User: What is the target, and where is its site?

Reply: It is a Pcc1-like subunit of the KEOPS complex from Methanomicrobiales, possibly a single domain. The site spans an N-terminal strand, a short loop and the helix after that loop. Every structure and binding outcome here is a computer prediction, not a measurement.

User: Here is the target: MSLISGKITTYHRNAECVAKAIASDNLKSMQTNSKGNTVITEIKGNKLRSIIASVDDYLMNLSISEDVCSYISEK

And the starting antibody Fv, numbered sequentially along each chain: VH: EVQLVESGGGLVQPGGSLRLSCAASGFTFSKYFMHWVRQATGKGLEWVSGIAVGAFSLYPDSVKGRFTISRENAKNSLYLQMNSLRAGDTAVYYCARDLANYGYYYFVMDVWGQGTTVTVSS VL: DIQMTQSPSTLSASVGDRVTITCRASQSVDDFVAWYQQKPGKAPKLLIYKASTLQSGVPSRFSGSGSGTEFTLTISSLQPDDFATYYCKQLHFGNTFGQGTKVEIK

A model of the two together, with the target as the first chain:
């Protein structure tokens, strides 16, 4: 069964904080890393709808992680 | 009227690179998944890549690591960067819009461009 | 990889004929199948999605049926505008097109 590869790249002032926060919530099909001001998440799967659902969940968690990391930075 | 216009095709040597563009008009480009689909002469259709409204992109194994899809929503433009080209990449490349911008039917392409031809030859 | 196999590869027919094209998936794809029409030198056109739902603007002589592994596109009374190549596509496990069925004038 062929896998489909997905890649999500986002930019954050505190990318290391965001990547650490979201990595604890990620599904096993996802791997999240930071580099400079970017957060890069790779996802693999064989069902398109499952990949889309995982990405939707990831993006919601990313928004939460960004809020938390922004609050910490202001201190 | 909804339109997609591809450009940037041409003749390139094996191992070379080429960047395709697709100009979109007549719809809210930023709200739709977009795709590239190719067709070799006398052959069937092959999905090459897709990109969501954000920075989420999808690739089959056949082009992973060589091709990069991207978009500029402010310019209503879709792109395909093709690196390490080989003879098997020779095809007409179509830009296509996903049918559902918020629905169940992702990867159903309802609007297609006219295509741009890529030839990989010595 | 999931395979989508169309039958026949080429079909000769006359205006007014009932035309049936079959598509078989190597695994169940539920109802995640679309059908496209392509004329020479032109881009594909969406006809059917979700196995049986007719796209807006497509004539009612086109119909789709099937689920799981077997899918059928039917043209009830072939018209001159219908001579083209037809592709099925599954969208459950990636994006896989069938090899195409060319409908030619007899």
């Amino acid at each position: 069964m062929s896998l489909i590869s997905g890649k999500i790249t986002t930019y954050h002032r505190n990318a290391e904080c965001v990547a650490k926060a979201i990595a604890s919530d990620n599904l096993k099909s996802m791997q999240t890393n930071s580099k400079g001001n970017t957060v890069i998440t790779e996802i693999k799967g064989n069902k398109l709808r499952s990949i889309i659902a995982s990405v939707d969940d990831y993006l919601m968690n990313l928004s939460i992680s960004e809020d938390v990391c922004s609050y910490i930075s202001e201190k | 009227e909804v339109q997609l216009v591809e450009s940037g095709g041409g003749l390139v040597q094996p191992g070379g690179s080429l960047r395709l563009s697709c100009a979109a008009s007549g719809f809210t480009f930023s709200k739709y998944f977009m795709h590239w689909v190719r067709q070799a002469t006398g052959k069937g259709l092959e999905w090459v890549s897709g990109i969501a409204v954000g920075a989420f992109s999808l690739y089959p194994d056949s082009v992973k690591g060589r091709f990069t899809i991207s978009r500029e929503n402010a310019k209503n433009s879709l792109y395909l960067q093709m690196n390490s080209l080989r003879a098997g990449d020779t095809a007409v490349y179509y830009c296509a819009r996903d049918l559902a911008n918020y629905g169940y039917y992702y990867f159903v392409m309802d609007v297609w461009g006219q295509g741009t031809t890529v030839t990989v030859s010595s | 990889d999931i395979q989508m196999t169309q039958s026949p590869s080429t079909l000769s027919a006359s205006v007014g004929d009932r035309v049936t094209i079959t598509c078989r998936a190597s695994q169940s794809v539920d109802d995640f199948v679309a059908w496209y029409q392509q004329k020479p030198g032109k881009a594909p056109k969406l006809l059917i999605y979700k196995a049986s739902t007719l796209q807006s603007g497509v004539p009612s002589r086109f119909s789709g049926s099937g689920s799981g592994t077997e899918f059928t596109l039917t043209i009830s009374s072939l018209q001159p505008d219908d001579f083209a190549t037809y592709y099925c596509k599954q969208l459950h496990f990636g994006n896989t097109f069938g090899q195409g069925t060319k409908v030619e004038i007899k």

Each design modifies the parent, the best so far. What happens with light-chain Phe93 to Asp and Gly94 to Glu, in CDR-L3?

Reply: Predicted affinity is lower. In the parent, Phe93 rests against the target's Met1, Asn46 and Lys47, and Gly94 grazes its Ile4 and Leu48. The variant has no reliable pose, but losing a ring and putting charge near greasy residues could both cost.

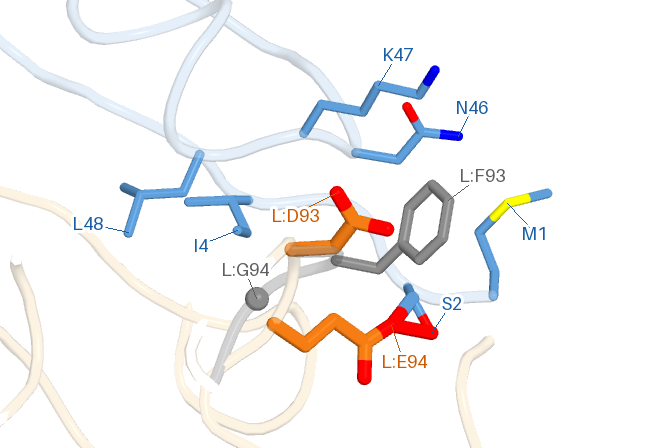
Light-chain Phe93 to Asp and Gly94 to Glu near target Asn46, Lys47 and Leu48, with old side chains gray, new ones orange and the target blue. Dashes in these pictures mark polar contacts in a single prediction; a bond that most other predictions lack is treated as absent in the text.

User: And light-chain His92 to Asp?

Reply: Predicted affinity is about unchanged, so the parent stays. Asp keeps the backbone hydrogen bond to target Leu48, touches Lys47 and forms a salt bridge with Arg49. The cost of shedding water from those charges may offset their attraction.

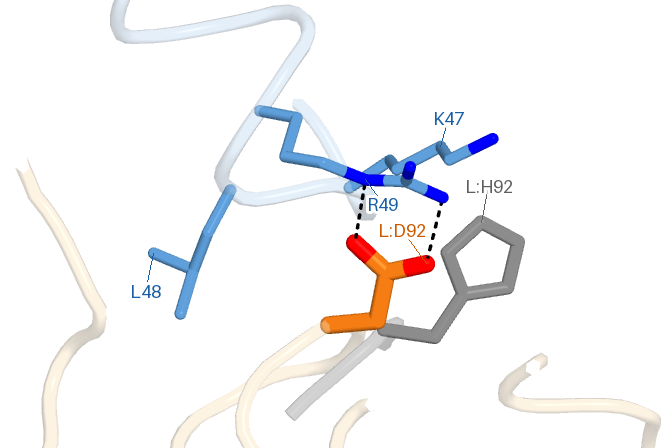
Light-chain His92 to Asp beside target Lys47, Leu48 and Arg49.

User: Heavy-chain Ser57 to Gly with light-chain Phe93 to Tyr?

Reply: The pair lowers predicted affinity. Ser57, in CDR-H2, hydrogen-bonds backbone to backbone with target Lys7. Glycine might loosen that segment, but the variant's placement is uncertain and neither swap is tested alone here.

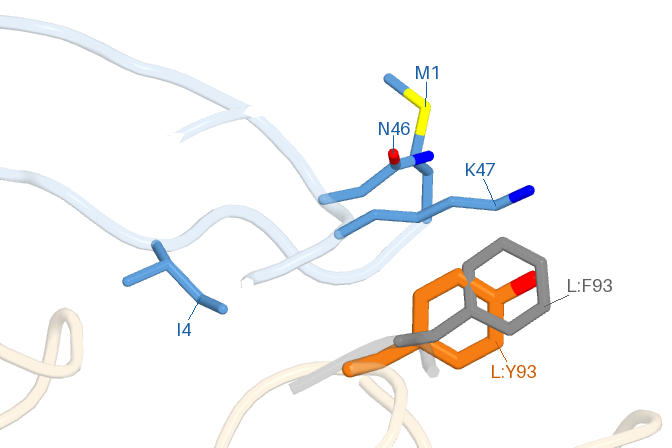
Light-chain Phe93 to Tyr near target Met1, Asn46 and Lys47.

User: What about light-chain Phe32 to Gln and Phe93 to Thr?

Reply: Predicted affinity falls. Phe32, in CDR-L1, lies against target Arg49, and Phe93 against Lys47. No dependable pose emerges, though small polar groups plausibly cover these long side chains less well than rings do.

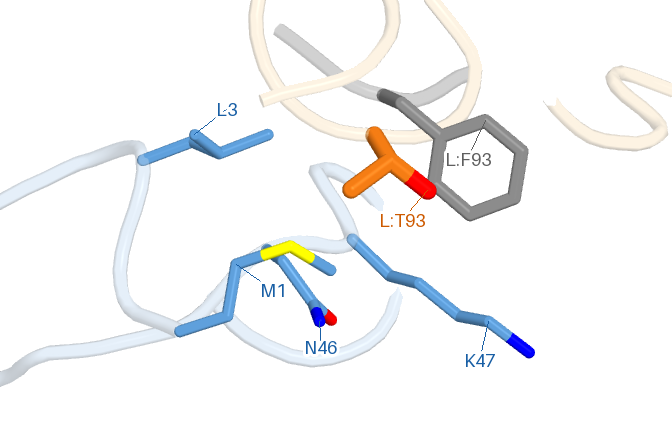
Light-chain Phe93 to Thr near target Met1, Asn46 and Lys47.

User: Light-chain Asn95 to Ile?

Reply: Predicted affinity is higher, making this the new parent. Asn makes no lasting contact, whereas Ile brushes target Leu48, probably a better neighbor for a hydrophobic group. Heavy-chain Trp47 and Ala55 also reach target Ile4 and Thr9 respectively, while heavy-chain Tyr106 leaves Ile52, so resettling may contribute.

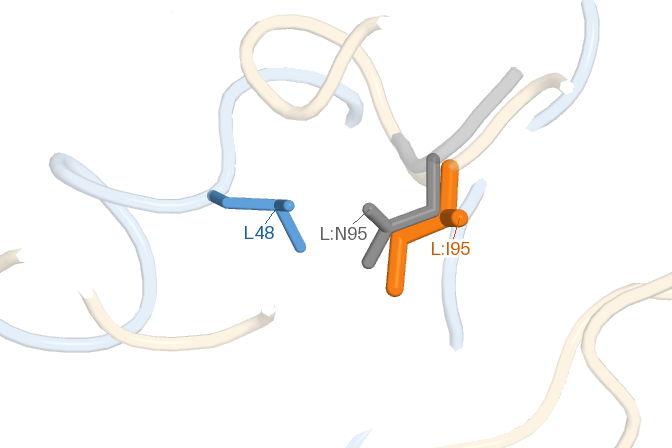
Light-chain Asn95 to Ile beside target Leu48.

User: Heavy-chain Leu58 to Phe and Tyr105 to Phe?

Reply: Predicted affinity is much lower. Leu58 sits against target Ile4, while Tyr105, in CDR-H3, only skims Arg49. A rigid ring at 58 may crowd the strand, but without a trustworthy pose or separate swaps, that is a guess.

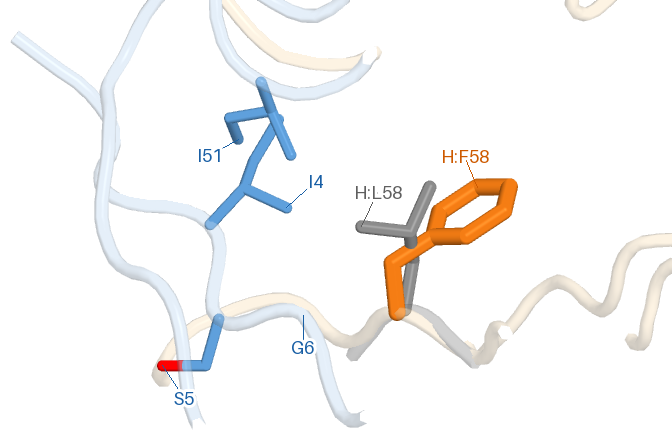
Heavy-chain Leu58 to Phe near target Ile4, Ser5, Gly6 and Ile51.

User: Heavy-chain Phe56 to Tyr?

Reply: That brings a steep drop in predicted affinity. Phe56 nestles between strand and helix, against target Gly6, Ile8, Ile52 and Val55. The variant cannot be placed confidently, but this hydrophobic groove probably has neither room nor a partner for a hydroxyl.

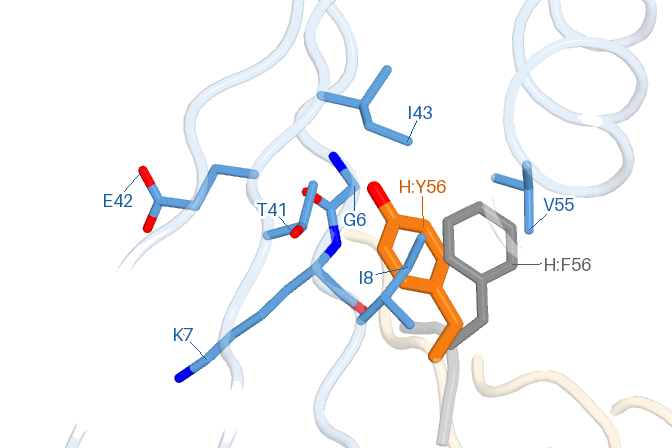
Heavy-chain Phe56 to Tyr, laid onto the parent's pose near target Gly6, Ile8 and Val55.

User: Heavy-chain Ser57 to Glu and Tyr104 to Glu?

Reply: Predicted affinity rises, and both swaps carry forward. Glu57 keeps the backbone bond to target Lys7 and now also lies against that residue. Position 104 has no persistent contact before or after. Negative charge may suit a site bearing lysines and an arginine, though neither swap can claim the gain alone.

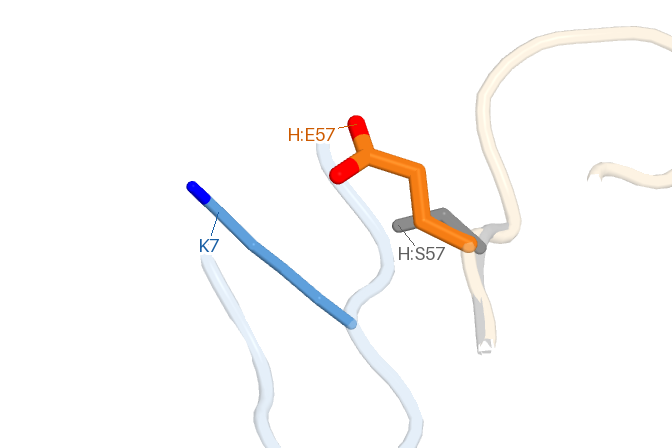
Heavy-chain Ser57 to Glu beside target Lys7.

User: Heavy-chain Phe56 to Val with light-chain Phe32 to Tyr?

Reply: Together they give higher predicted affinity and become the parent. Val56 still meets target Gly6, Ile8 and Val55, and Tyr32 still covers Arg49. Heavy-chain Val53 now reaches target Ile52 and Val55, although heavy-chain Ala55 and Glu57 lose their packing on the strand. A smaller residue at 56 may let the loop settle toward the helix.

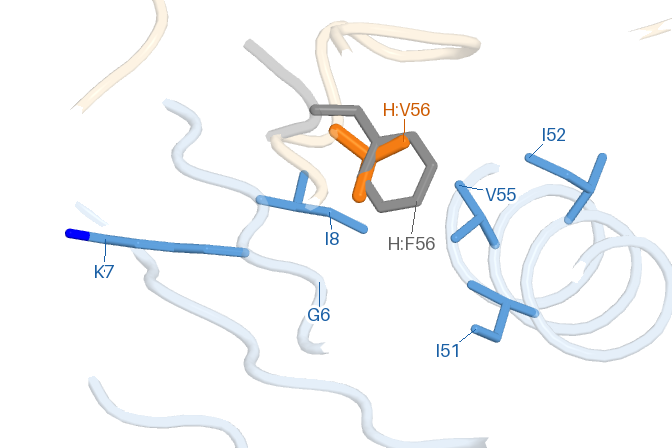
Heavy-chain Phe56 to Val among target Gly6, Ile8, Ile52 and Val55.

User: Heavy-chain Tyr105 to Trp with light-chain Tyr32 to Trp?

Reply: Predicted affinity is far lower. Trp105 goes beyond the tyrosine's glancing contact, touching target Ile52 and making a backbone hydrogen bond with Arg49, while Trp32 stays on Arg49. However, heavy-chain Val53 leaves the helix and Val56 loses target Gly6. The bulkier rings may displace CDR-H2.

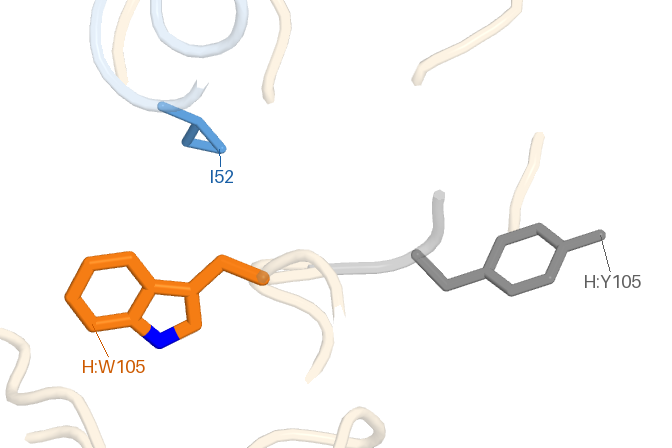
Heavy-chain Tyr105 to Trp near target Ile52, with the parent laid onto the new pose.

User: Heavy-chain Val53 to Ala with light-chain Tyr32 to Met?

Reply: The result is sharply lower predicted affinity. Ala53 gives up the valine's contacts with target Ile52 and Val55, and heavy-chain Val56 slips off Gly6. Met32 still touches target Arg49, but has no aromatic face for its positive charge. Either loss could matter.

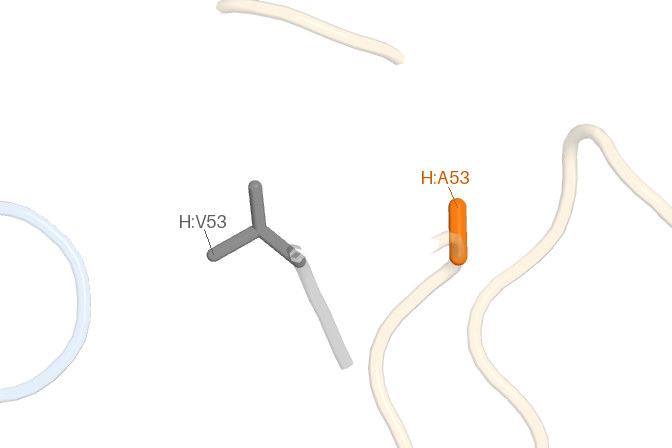
Heavy-chain Val53 to Ala, with the parent laid onto the new pose and no target residue close enough to draw.

User: Heavy-chain Tyr59 to His?

Reply: Predicted affinity drops greatly, even though the backbone bond to target Ser5 survives. Heavy-chain Val53 and Val56 lose contacts, while heavy-chain Phe33 and Asp61 pick up target Ile52 and Leu3 respectively. The tyrosine may help position the loop, but its own contact doesn't explain the result.

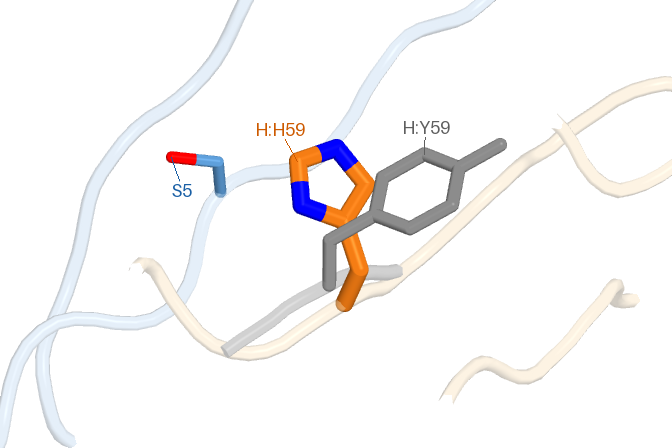
Heavy-chain Tyr59 to His beside target Ser5.

User: Light-chain Phe93 to Tyr by itself?

Reply: Predicted affinity holds roughly level, and the parent is kept. The ring loses target Met1 but stays on Asn46 and Lys47. This points to heavy-chain Ser57 to Gly as the likelier problem in the earlier pairing, although the parent differs.

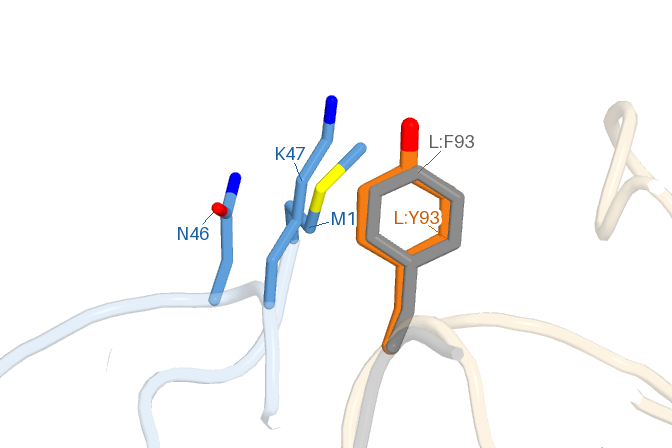
Light-chain Phe93 to Tyr beside target Met1, Asn46 and Lys47.

User: Heavy-chain Val53 to Thr and Glu57 to Tyr, plus light-chain Ile95 to Leu?

Reply: Predicted affinity is much lower. These swaps add polarity against target Ile52 and Val55, remove the negative charge by Lys7, and reshape the contact with Leu48. With no convincing pose, their effects cannot be separated.

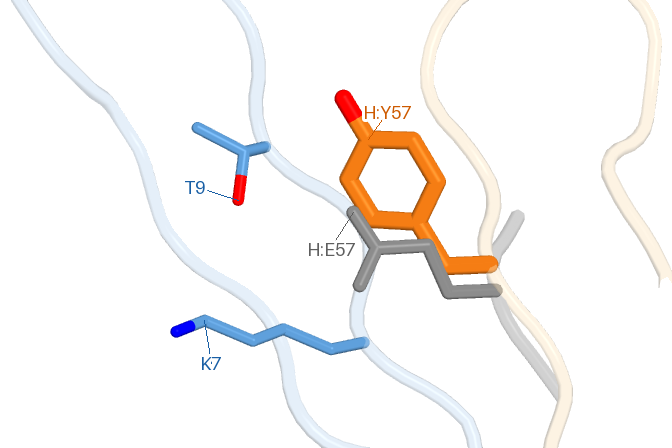
Heavy-chain Glu57 to Tyr near target Lys7 and Thr9.

User: Heavy-chain Gly54 to Asn and Phe107 to Gly, plus light-chain Leu91 to Asn?

Reply: Predicted affinity is higher, and all three enter the parent. Gly54 only skirts the target, but Asn54 hydrogen-bonds to its Asp56 and the backbone of Ile52, and touches Val55. Gly107 surrenders most of the ring's contact with target Leu48 and Ile52, and Asn91 has no stable contact. Heavy-chain Trp47 moves onto target Leu48, while heavy-chain Phe33 and Ala52 take over Ile52 from Val53. The new bonds and the freed space may both help.

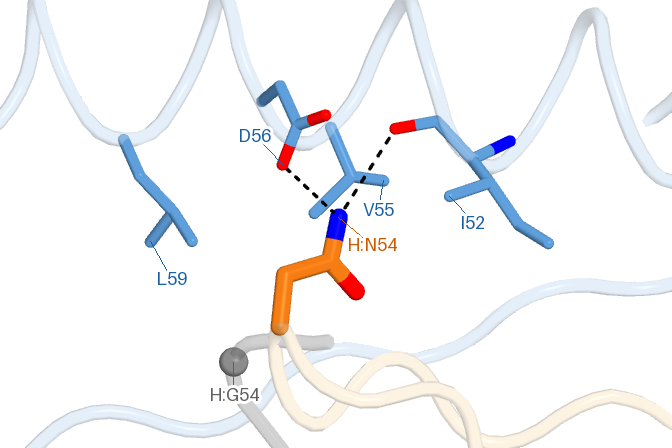
Heavy-chain Gly54 to Asn beside target Ile52, Val55, Asp56 and Leu59.

User: Heavy-chain Phe33 to Val with light-chain Gly94 to Tyr?

Reply: There is a large fall in predicted affinity. Val33, in CDR-H1, no longer reaches target Ile52. Tyr94 loses the glycine's backbone bond to target Asn46 and merely brushes Ile4, while heavy-chain Trp47 and Tyr106 come off Leu48. That bond may need glycine's compactness, though the shortened residue 33 could matter as much.

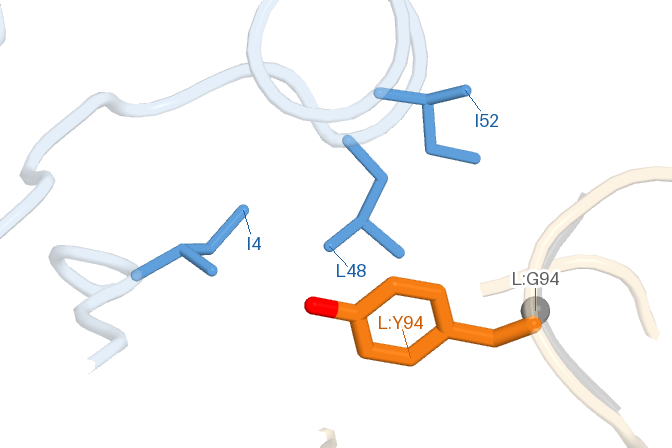
Light-chain Gly94 to Tyr near target Ile4, Leu48 and Ile52, with the parent laid onto the new pose.

User: Heavy-chain Ala55 to Tyr and Tyr59 to Lys?

Reply: Predicted affinity is far lower. Position 55 remains marginal, and Lys59 keeps the backbone bond to target Ser5. Heavy-chain Asp61 gains a salt bridge with target Lys44, but heavy-chain Asn54 and Ala52 lose their hold on Ile52, and Trp47 on Leu48. As with histidine, replacing Tyr59 may shift the loop.

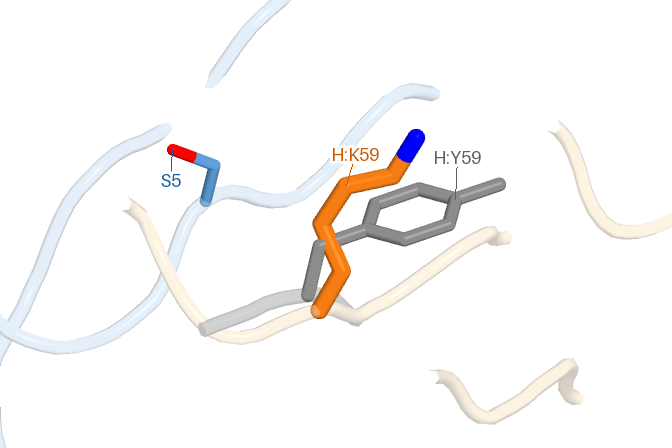
Heavy-chain Tyr59 to Lys beside target Ser5.

User: Which design is best overall?

Reply: The one that introduces heavy-chain Asn54, with a confidently modelled interface and far higher predicted affinity than the start. It carries heavy-chain Asn54, Val56, Glu57, Glu104 and Gly107, and light-chain Tyr32, Asn91 and Ile95.

Its sequence is: VH: EVQLVESGGGLVQPGGSLRLSCAASGFTFSKYFMHWVRQATGKGLEWVSGIAVNAVELYPDSVKGRFTISRENAKNSLYLQMNSLRAGDTAVYYCARDLANYGEYYGVMDVWGQGTTVTVSS VL: DIQMTQSPSTLSASVGDRVTITCRASQSVDDYVAWYQQKPGKAPKLLIYKASTLQSGVPSRFSGSGSGTEFTLTISSLQPDDFATYYCKQNHFGITFGQGTKVEIK

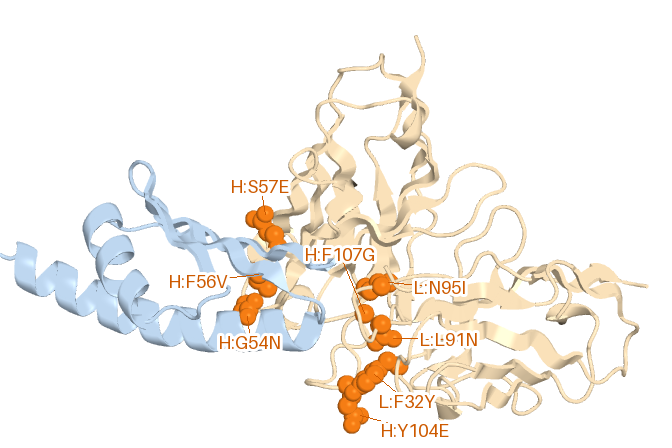
The final complex, with the target pale blue, the binder pale orange and side chains that differ from the start as orange spheres.

User: So what does this target want from a binder?

Reply: The predictions favor backbone pairing with its strand, through heavy-chain Glu57 to target Lys7 and heavy-chain Tyr59 to target Ser5. They favor hydrophobic cover for target Leu48, Ile52 and Val55: compact heavy-chain Val56 and Leu58, aromatic heavy-chain Phe33, Trp47 and Tyr106, and light-chain Ile95.

Around that core, they favor heavy-chain Asn54 bonding to the helix, Phe or Tyr at light-chain 32 and 93 over target Arg49 and Lys47, and glycine at light-chain 94 by target Asn46. Several of these preferences rest on combined swaps.

The clearest things to avoid are Tyr at heavy-chain 56 and replacing heavy-chain Tyr59. Extra bulk at heavy-chain 58 or 105 and loss of the light-chain rings are also suspect, and an added salt bridge alone is no promise of higher predicted affinity.